Refining a minibinder against a blue copper domain

The target was a bacterial protein containing a blue (type 1) copper domain, shown here as a sequence that may cover just one domain: MGKLRMLAAAGALVLAACSSTPAPQEVRVEATEFAFGPATIEVTAGLPVTLTLANVGSVEHDLTVQEIPLAERSAAEGPMEGHTMSPEAEQAQLHVAAPAGQPAELTFTPTQPGTYEFACSVPGHKEAGMIGTLVVRP

The starting design was a 90-residue minibinder: QSKAKKFHKKLLKKLMKKIKMPEKKQEKAIAIFDALWELKDKNPGSEKAKKKLDKVVKKMQKNFEKYVKNKKGKKFVRAFFKAFREFMLS

Co-folded model of the target and the binder:
């Protein structure tokens, strides 16, 4: 005698509330000796950006942008933990530093479409090839 | 700094004076040299690091050759970078 079990599939209609919240622009940039990956990043003007600098190298790296129009003074520096500041890093409008093998984050809102150079300000690194392009789209 | 680093740095400084590299460019070349040395020191025997070192040393040599207009000077630049590259990749 086999028992036949009828599974009544009660189709629950889930009324999905359409929740459309614009996500922050999240961008990840790897730092190695002596390059950024990707070397070109794209973001949209007027929207917040969270940039993660992931230092996967064996030496300290940073990411700087000297001049870029921003919605607010949103240049973010992490807590002071004995990192070295070059004159270029001190005057940069965007700056985030990551010790070897550690990530760091920078949050900003660019306001003007265009192309902006970013570079590592650690002495010799830019000259060795640590440069990239931030594309801000309309 | 190590005995080998001091030796190669001294040779680099003599070369830059001989080819009359501008002082600001000499400072940048020394910064590149120090960055390369740190990478080598922290990655002994790494083939991945050797590829990175080789790329930068070749670029550095091309930049130095821009300051030299005669055959004798080019030979000095090539001789320095041949030895330096062999050491960095060893």
């Amino acid at each position: 005698m086999g028992k036949l079990r009828m599974l009544a599939a009660a189709g629950a209609l889930v009324l999905a509330a359409c929740s459309s919240t614009p996500a922050p622009q999240e961008v990840r940039v790897e730092a190695t000796e002596f390059a950024f990956g990707p070397a070109t990043i794209e973001v949209t003007a007027g929207l917040p950006v969270t940039l993660t600098l992931a230092n996967v190298g064996s030496v300290e790296h940073d990411l700087t942008v000297q001049e870029i129009p921003l919605a607010e003074r949103s240049a973010a520096e992490g807590p002071m933990e004995g990192h070295t500041m070059s004159p270029e890093a001190e005057q940069a409008q965007l700056h985030v530093a990551a010790p070897a093998g550690q990530p760091a984050e920078l949050t900003f809102t660019p306001t003007q479409p265009g192309t902006y150079e970013f570079a590592c300000s650690v002495p010799g690194h830019k000259e060795a090839g640590m440069i990239g392009t931030l594309v801000v789209r309309p | 700094q190590s005995k080998a680093k001091k030796f190669h740095k001294k040779l680099l400084k003599k070369l830059m004076k001989k080819i009359k590299m501008p002082e600001k460019k000499q400072e940048k070349a020394i910064a590149i040299f120090d960055a390369l040395w740190e990478l080598k020191d922290k990655n002994p025997g790494s083939e991945k690091a050797k590829k990175k070192l080789d790329k930068v040393v070749k670029k550095m040599q091309k930049n130095f050759e821009k300051y030299v207009k005669n055959k004798k000077g080019k030979k000095f630049v090539r001789a320095f970078f041949k030895a330096f590259r062999e050491f960095m990749l060893s």

Every structure and binding effect described here was inferred by computation, and none was observed in an experiment.

The site combined target loop residues, including E33, F34, S58, V59 and P123, with a helical stretch bearing E127 and A128. From the binder's second helix, K28 and I32 lay against target E127, A31 against P123, A35 against F34, E38 against V59, and L39 against E33 and F34. Binder N43, in the following loop, hydrogen-bonded to target S58. From the third helix, K52 formed a salt bridge with target E33, and binder V56 rested on target F34 and A128.

The first candidate was E23K+I32V+K59R. In the second helix, E23 had no lasting target contact and I32 met target E127, while K59 in the third grazed target E127, A128 and G129. Carrying these replacements, the binder was predicted to be stronger than the start, and it became the best design so far. V32 kept the E127 contact and added target G124, R59 hydrogen-bonded to the backbone of target A128, and K23 stayed free. Valine, one carbon smaller than isoleucine, may have fitted more closely beside the glycine, although the new hydrogen bond could also explain the gain.

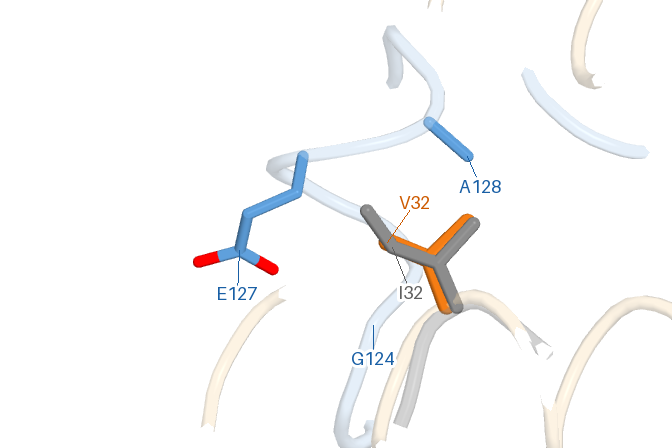
I32V beside target G124, E127 and A128, with the old side chain in gray, the new one in orange and target residues in blue. Only one of the repeated predictions is pictured each time, with dashes for its possible hydrogen bonds; the text goes by what most predictions agree on, which may be fewer bonds.

The next candidate, K28P+K42F+K52R, changed the lysine against target E127, a second-helix lysine skimming target S58 and V59, and the lysine paired with target E33. Following these replacements, predicted binding was greatly reduced. No reliable complex emerged, so there were no new contacts to read. Proline lacks the backbone hydrogen that a helix uses for bonding and may have disturbed this one, but its effect was not isolated.

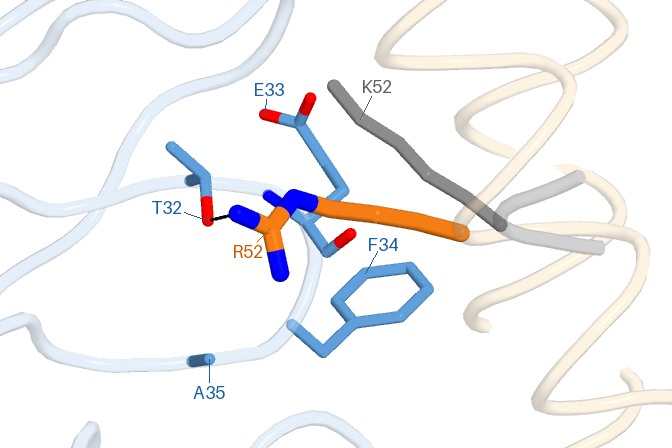
K52R with target T32, E33, F34 and A35.

K28Y+E38D+L39D replaced three second-helix residues, which had met target E127, V59, and the E33 and F34 pair, respectively. Affinity was expected to decrease sharply, and the binder could not be placed on the target with confidence. Aspartate at 39 would bring a negative charge up to an acid and an aromatic ring, plausibly a poor exchange for a nonpolar leucine.

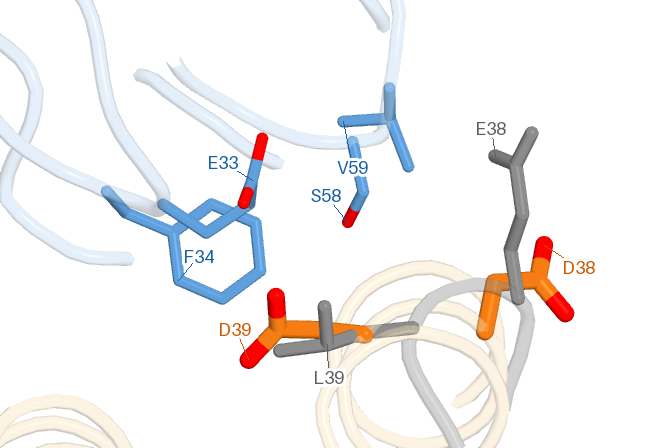
L39D+E38D with target E33, F34, S58 and V59.

In A31F+L39K+K42V+R59E, the old A31 had touched target P123, L39 had covered E33 and F34, K42 had brushed S58 and V59, and R59 had bonded to the A128 backbone. With these replacements installed, the binder was modelled as far inferior, and its position on the target was uncertain. A bulky ring might have crowded P123, or a charge beside F34 might have been costly, but the causes could not be separated.

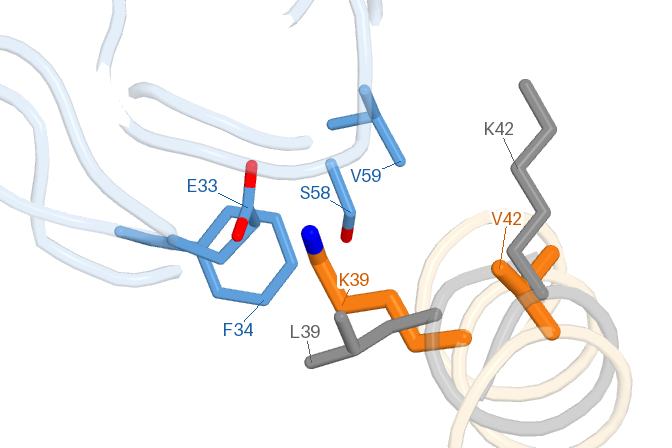
L39K+K42V, overlaid on the earlier design's pose, with target E33, F34, S58 and V59.

K52H+R59Q altered two polar links from the third helix, the salt bridge to target E33 and the hydrogen bond to target A128. In silico, affinity declined steeply relative to the best design so far. H52 still lay against E33 and hydrogen-bonded to its backbone, but Q59 found no steady partner, and binder A31 lost target P123. That loss on another helix suggested that the binder had shifted in the site.

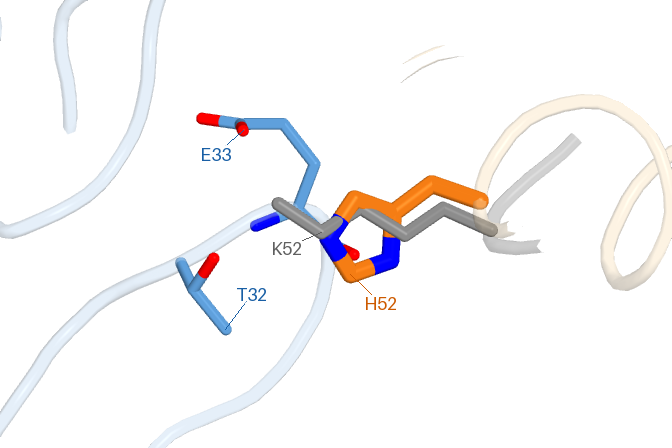
K52H with target T32 and E33.

V32L+L36Y+N43S+R59Y came next. V32 had sat against target G124 and E127, L36 in the second helix had only grazed target F34, and N43 and R59 had hydrogen-bonded to target S58 and A128. Carrying this set, the binder was predicted to be much weaker, and no dependable arrangement of the two proteins was found. Added bulk at 32 and 36 may have kept the helix from settling onto the target.

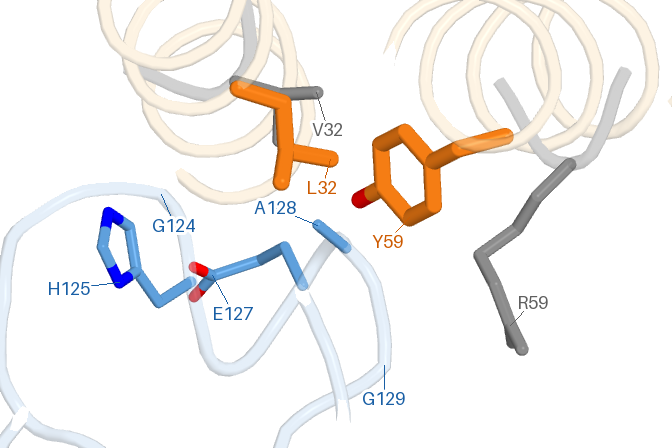
V32L+R59Y, overlaid on the earlier design's pose, with target G124, H125, E127, A128 and G129.

K6R+K25E+K52A+R59L changed two lysines with no steady target contact, in the first and second helices, along with the residues bonded to target E33 and A128. Following these replacements, computed binding was enhanced, and this became the best design so far. R6 and E25 stayed clear of the target, while A52 and L59 only brushed E33 and A128. Both polar links were thus dispensable in this combination, perhaps because exposed bonds compete with water. The contacts did not explain the gain itself.

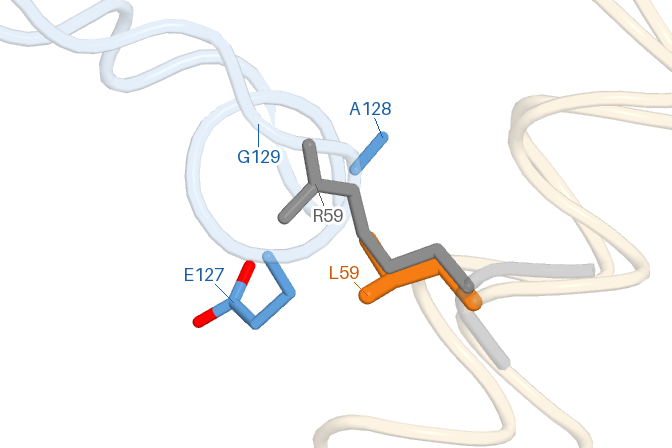
R59L with target E127, A128 and G129.

L39F+N43L+L59H replaced the leucine on target E33 and F34, the asparagine bonded to target S58, and the leucine just reaching target A128. With these changes, affinity was expected to fall a long way. F39 kept the same partners, L43 leaned on S58 without a hydrogen bond, and H59 grazed target E127. Binder V32 gained target A128 while A31 lost target P123, so the larger ring at 39 may have tilted the helix.

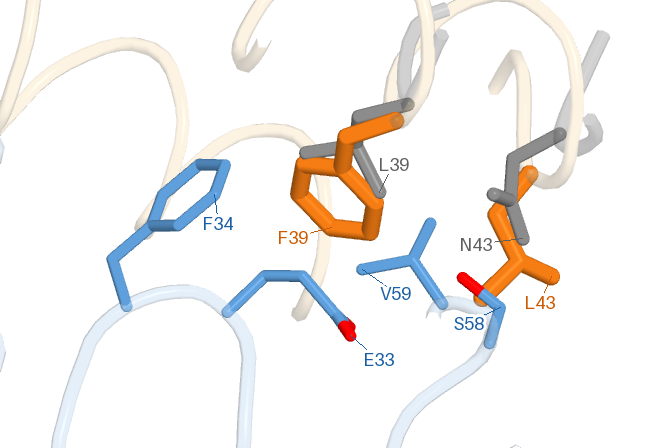
L39F+N43L with target E33, F34, S58 and V59.

Before E38D+K48L+A52I, binder E38 had rested on target V59, while K48 and A52 in the third helix had lightly touched target V56 and E33. With the three installed, the binder proved markedly inferior in the prediction. The shorter D38 scarcely reached V59, L48 had no lasting contact, and I52 pressed against target E33 and F34. The extra packing at 52 apparently either failed to offset the losses or was itself unfavorable.

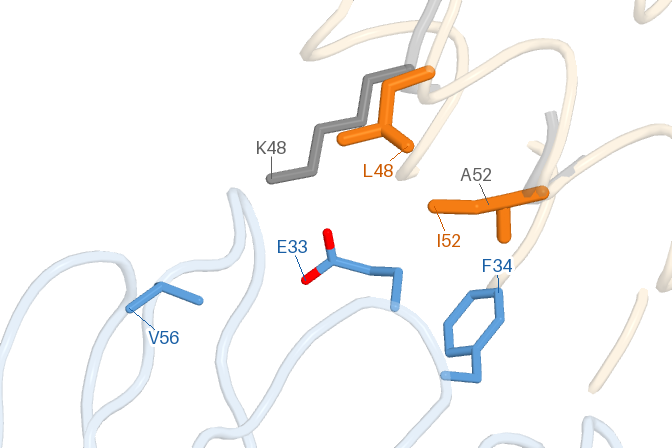
A52I+K48L with target E33, F34 and V56.

V32I+A35L enlarged two second-helix residues, one facing target G124 and E127 and the other target F34. In silico, affinity dropped far below that of the best design so far, and the complex could not be modelled reliably. Since I32 had been accommodated in the starting complex, crowding of F34 by leucine at 35 seemed the likelier cause.

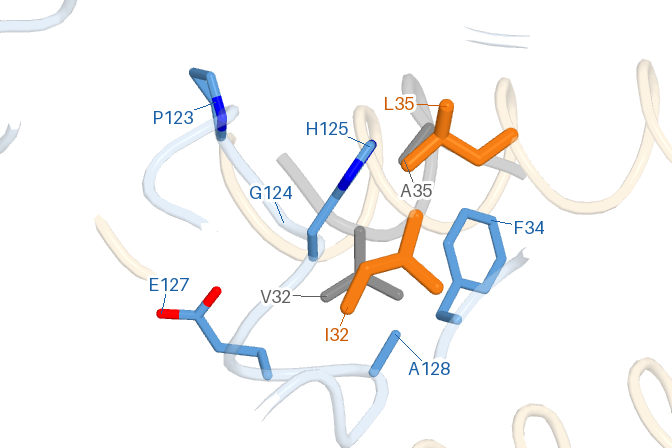
A35L+V32I with target F34, P123, G124, H125, E127 and A128.

In K28P+L36Y+L39I+L59N, the old K28 had lain along target E127 and L39 across E33 and F34, while L36 and L59 had faint contacts with target F34 and A128. Carrying these replacements, the binder was computed to be far weaker. Yet every position kept its partners, I39 added target V59, and binder A35 added target G124. The contacts did not account for the decline, although helix strain from proline was again a possibility.

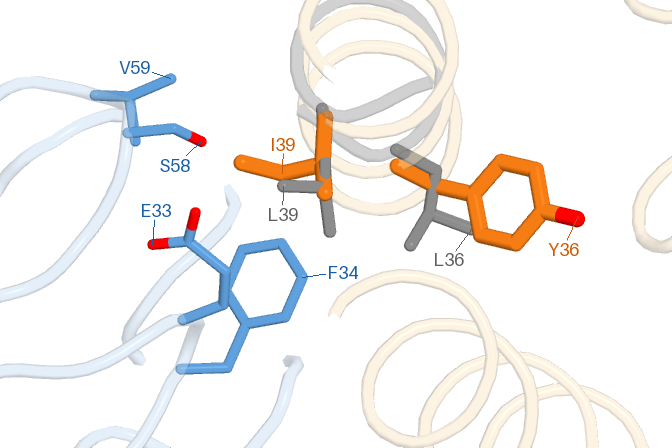
L39I+L36Y with target E33, F34, S58 and V59.

L36M+A52H+L59M changed three residues that had only skimmed target F34, E33 and A128, respectively. Following these replacements, modelled binding was greatly reduced. M36 remained marginal, H52 lay on E33 and bonded to its backbone, and M59 settled against A128. Binder K48 also gained a hydrogen bond to the backbone of target V56, but A31 lost target P123. Both candidates with H52 had lost that contact, suggesting that histidine's local bond came at the expense of the overall fit.

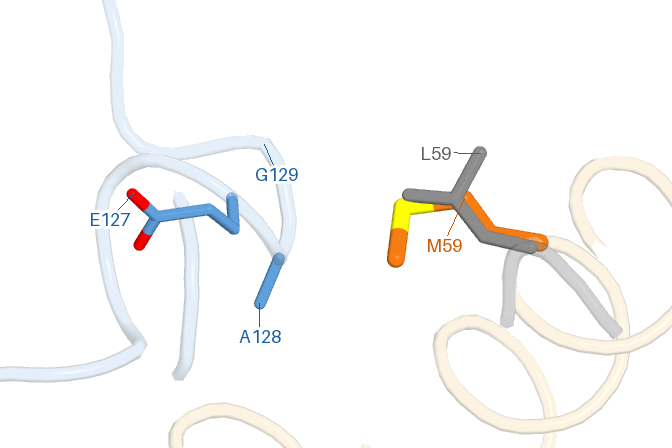
L59M with target E127, A128 and G129.

L36M+N43A replaced the leucine at the edge of target F34 and the loop asparagine bonded to target S58. With this pair, affinity was expected to increase, and the candidate became the best design so far. M36 made no steady contact, and A43 only brushed S58. However, binder L39 and K42 now rested on target V59, and K48 hydrogen-bonded to the backbone of target V56. In this design, A52 and L59 also sat against target E33 and A128. A smaller residue at 43 plausibly let its neighbors draw closer, though M36 may have contributed.

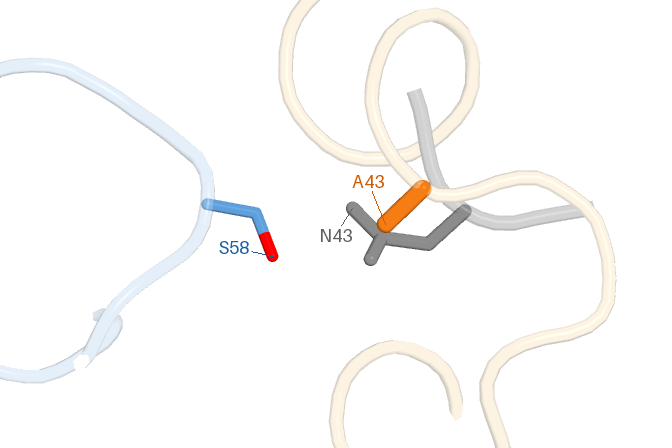
N43A with target S58.

L39I+V56I made two conservative replacements, at the leucine spanning target E33, F34 and V59 and at the binder valine on target F34 and A128. With both installed, the binder was predicted to be far inferior. The isoleucines kept all those partners, but A31 parted from target P123. Branching nearer the backbone at 39, or an extra carbon at 56, may have been enough to unsettle the fit around F34.

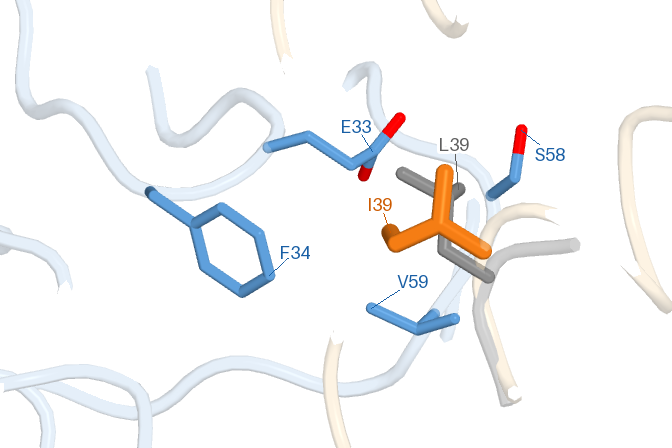
L39I with target E33, F34, S58 and V59.

L39V+K48F+V56M changed the same two residues around target F34, together with the lysine bonded to the backbone of target V56. In silico, affinity declined relative to the best design so far. V39 and M56 retained their partners, while F48, unable to donate the hydrogen bond, lay against target T32. Binder V32 traded target G124 for A128, A31 lost target P123, and L59 no longer nestled against A128. These scattered changes suggested another shift of the whole binder.

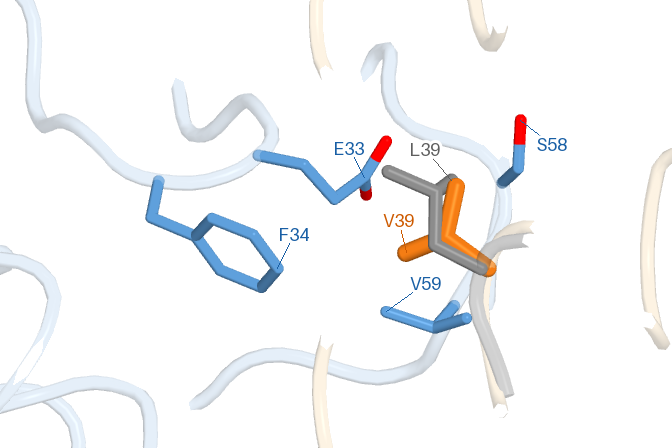
L39V with target E33, F34, S58 and V59.

Ahead of V32L+M36L+A43N+A52K, binder V32 had met target G124 and E127, M36 had been free, A43 had grazed target S58, and A52 had rested on target E33. Carrying these replacements, the binder was predicted to be weaker. L32 exchanged G124 for target A128, L36 brushed F34, and K52 touched E33 without a salt bridge. N43 regained its bond to S58, while L39 and K42 lost target V59 and K48 lost its backbone bond. This reversal supported, without proving, the idea that asparagine at 43 held its neighbors away from the target.

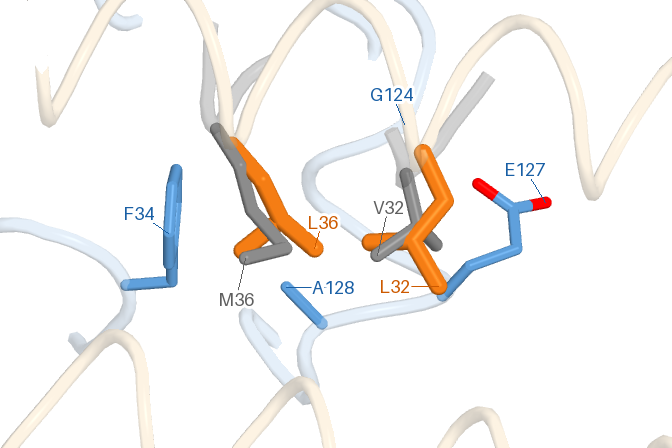
V32L+M36L with target F34, G124, E127 and A128.

In W37F+L59K+K62R+F64L, only L59 had held a steady contact, with target A128. W37 in the second helix and K62 and F64 in the third had none. Following these replacements, predicted binding was essentially unaltered, and they were not carried forward. K59 lay against A128, and the others stayed off the target. The hydrocarbon stem of lysine probably stood in for leucine.

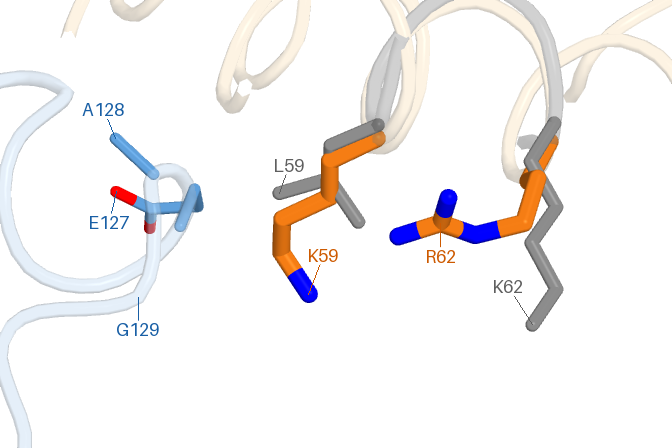
L59K+K62R with target E127, A128 and G129.

The best design overall was the one obtained with L36M+N43A, which differed from the start by K6R+E23K+K25E+I32V+L36M+N43A+K52A+K59L. It was predicted to bind far better than the start, with a confidently modelled interface, and had this sequence: QSKAKRFHKKLLKKLMKKIKMPKKEQEKAIAVFDAMWELKDKAPGSEKAKKALDKVVKLMQKNFEKYVKNKKGKKFVRAFFKAFREFMLS

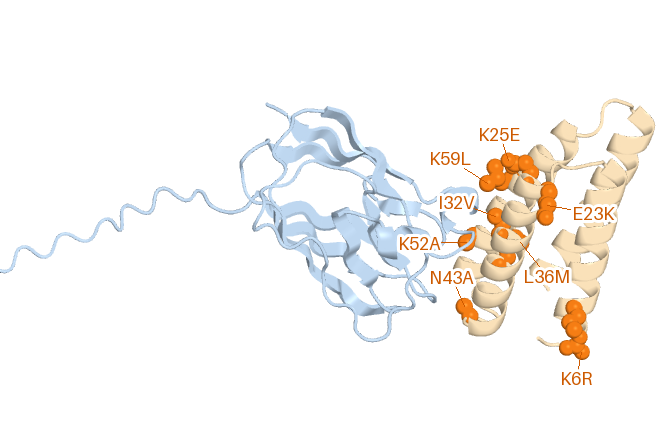
The whole final complex, with the target in pale blue, the binder in pale orange and side chains that differ from the start as orange spheres.

Because replacements always came in groups, the preferences at single positions remained inferences. The predictions favored a compact nonpolar face, with binder A35, L39 and V56 around target F34, A31 against target P123, and V32 against target G124 and E127. Longer charged side chains bordered it, with K28 along target E127, E38 and K42 on target V59, and K48 bonded to the backbone of target V56. Alanine suited binder positions 43 and 52 despite the polar bonds given up, and position 59 accepted leucine or lysine against target A128.

The predictions disfavored candidates with more bulk at binder positions 31, 32, 35 or 56, proline at 28, histidine at 52, or any tested substitute for L39. Every candidate seen to lose the contact between A31 and target P123 was predicted to bind less well, even when it gained contacts elsewhere. What the predictions appeared to favor most was small, well-fitted side chains that let the binder lie close across the whole site.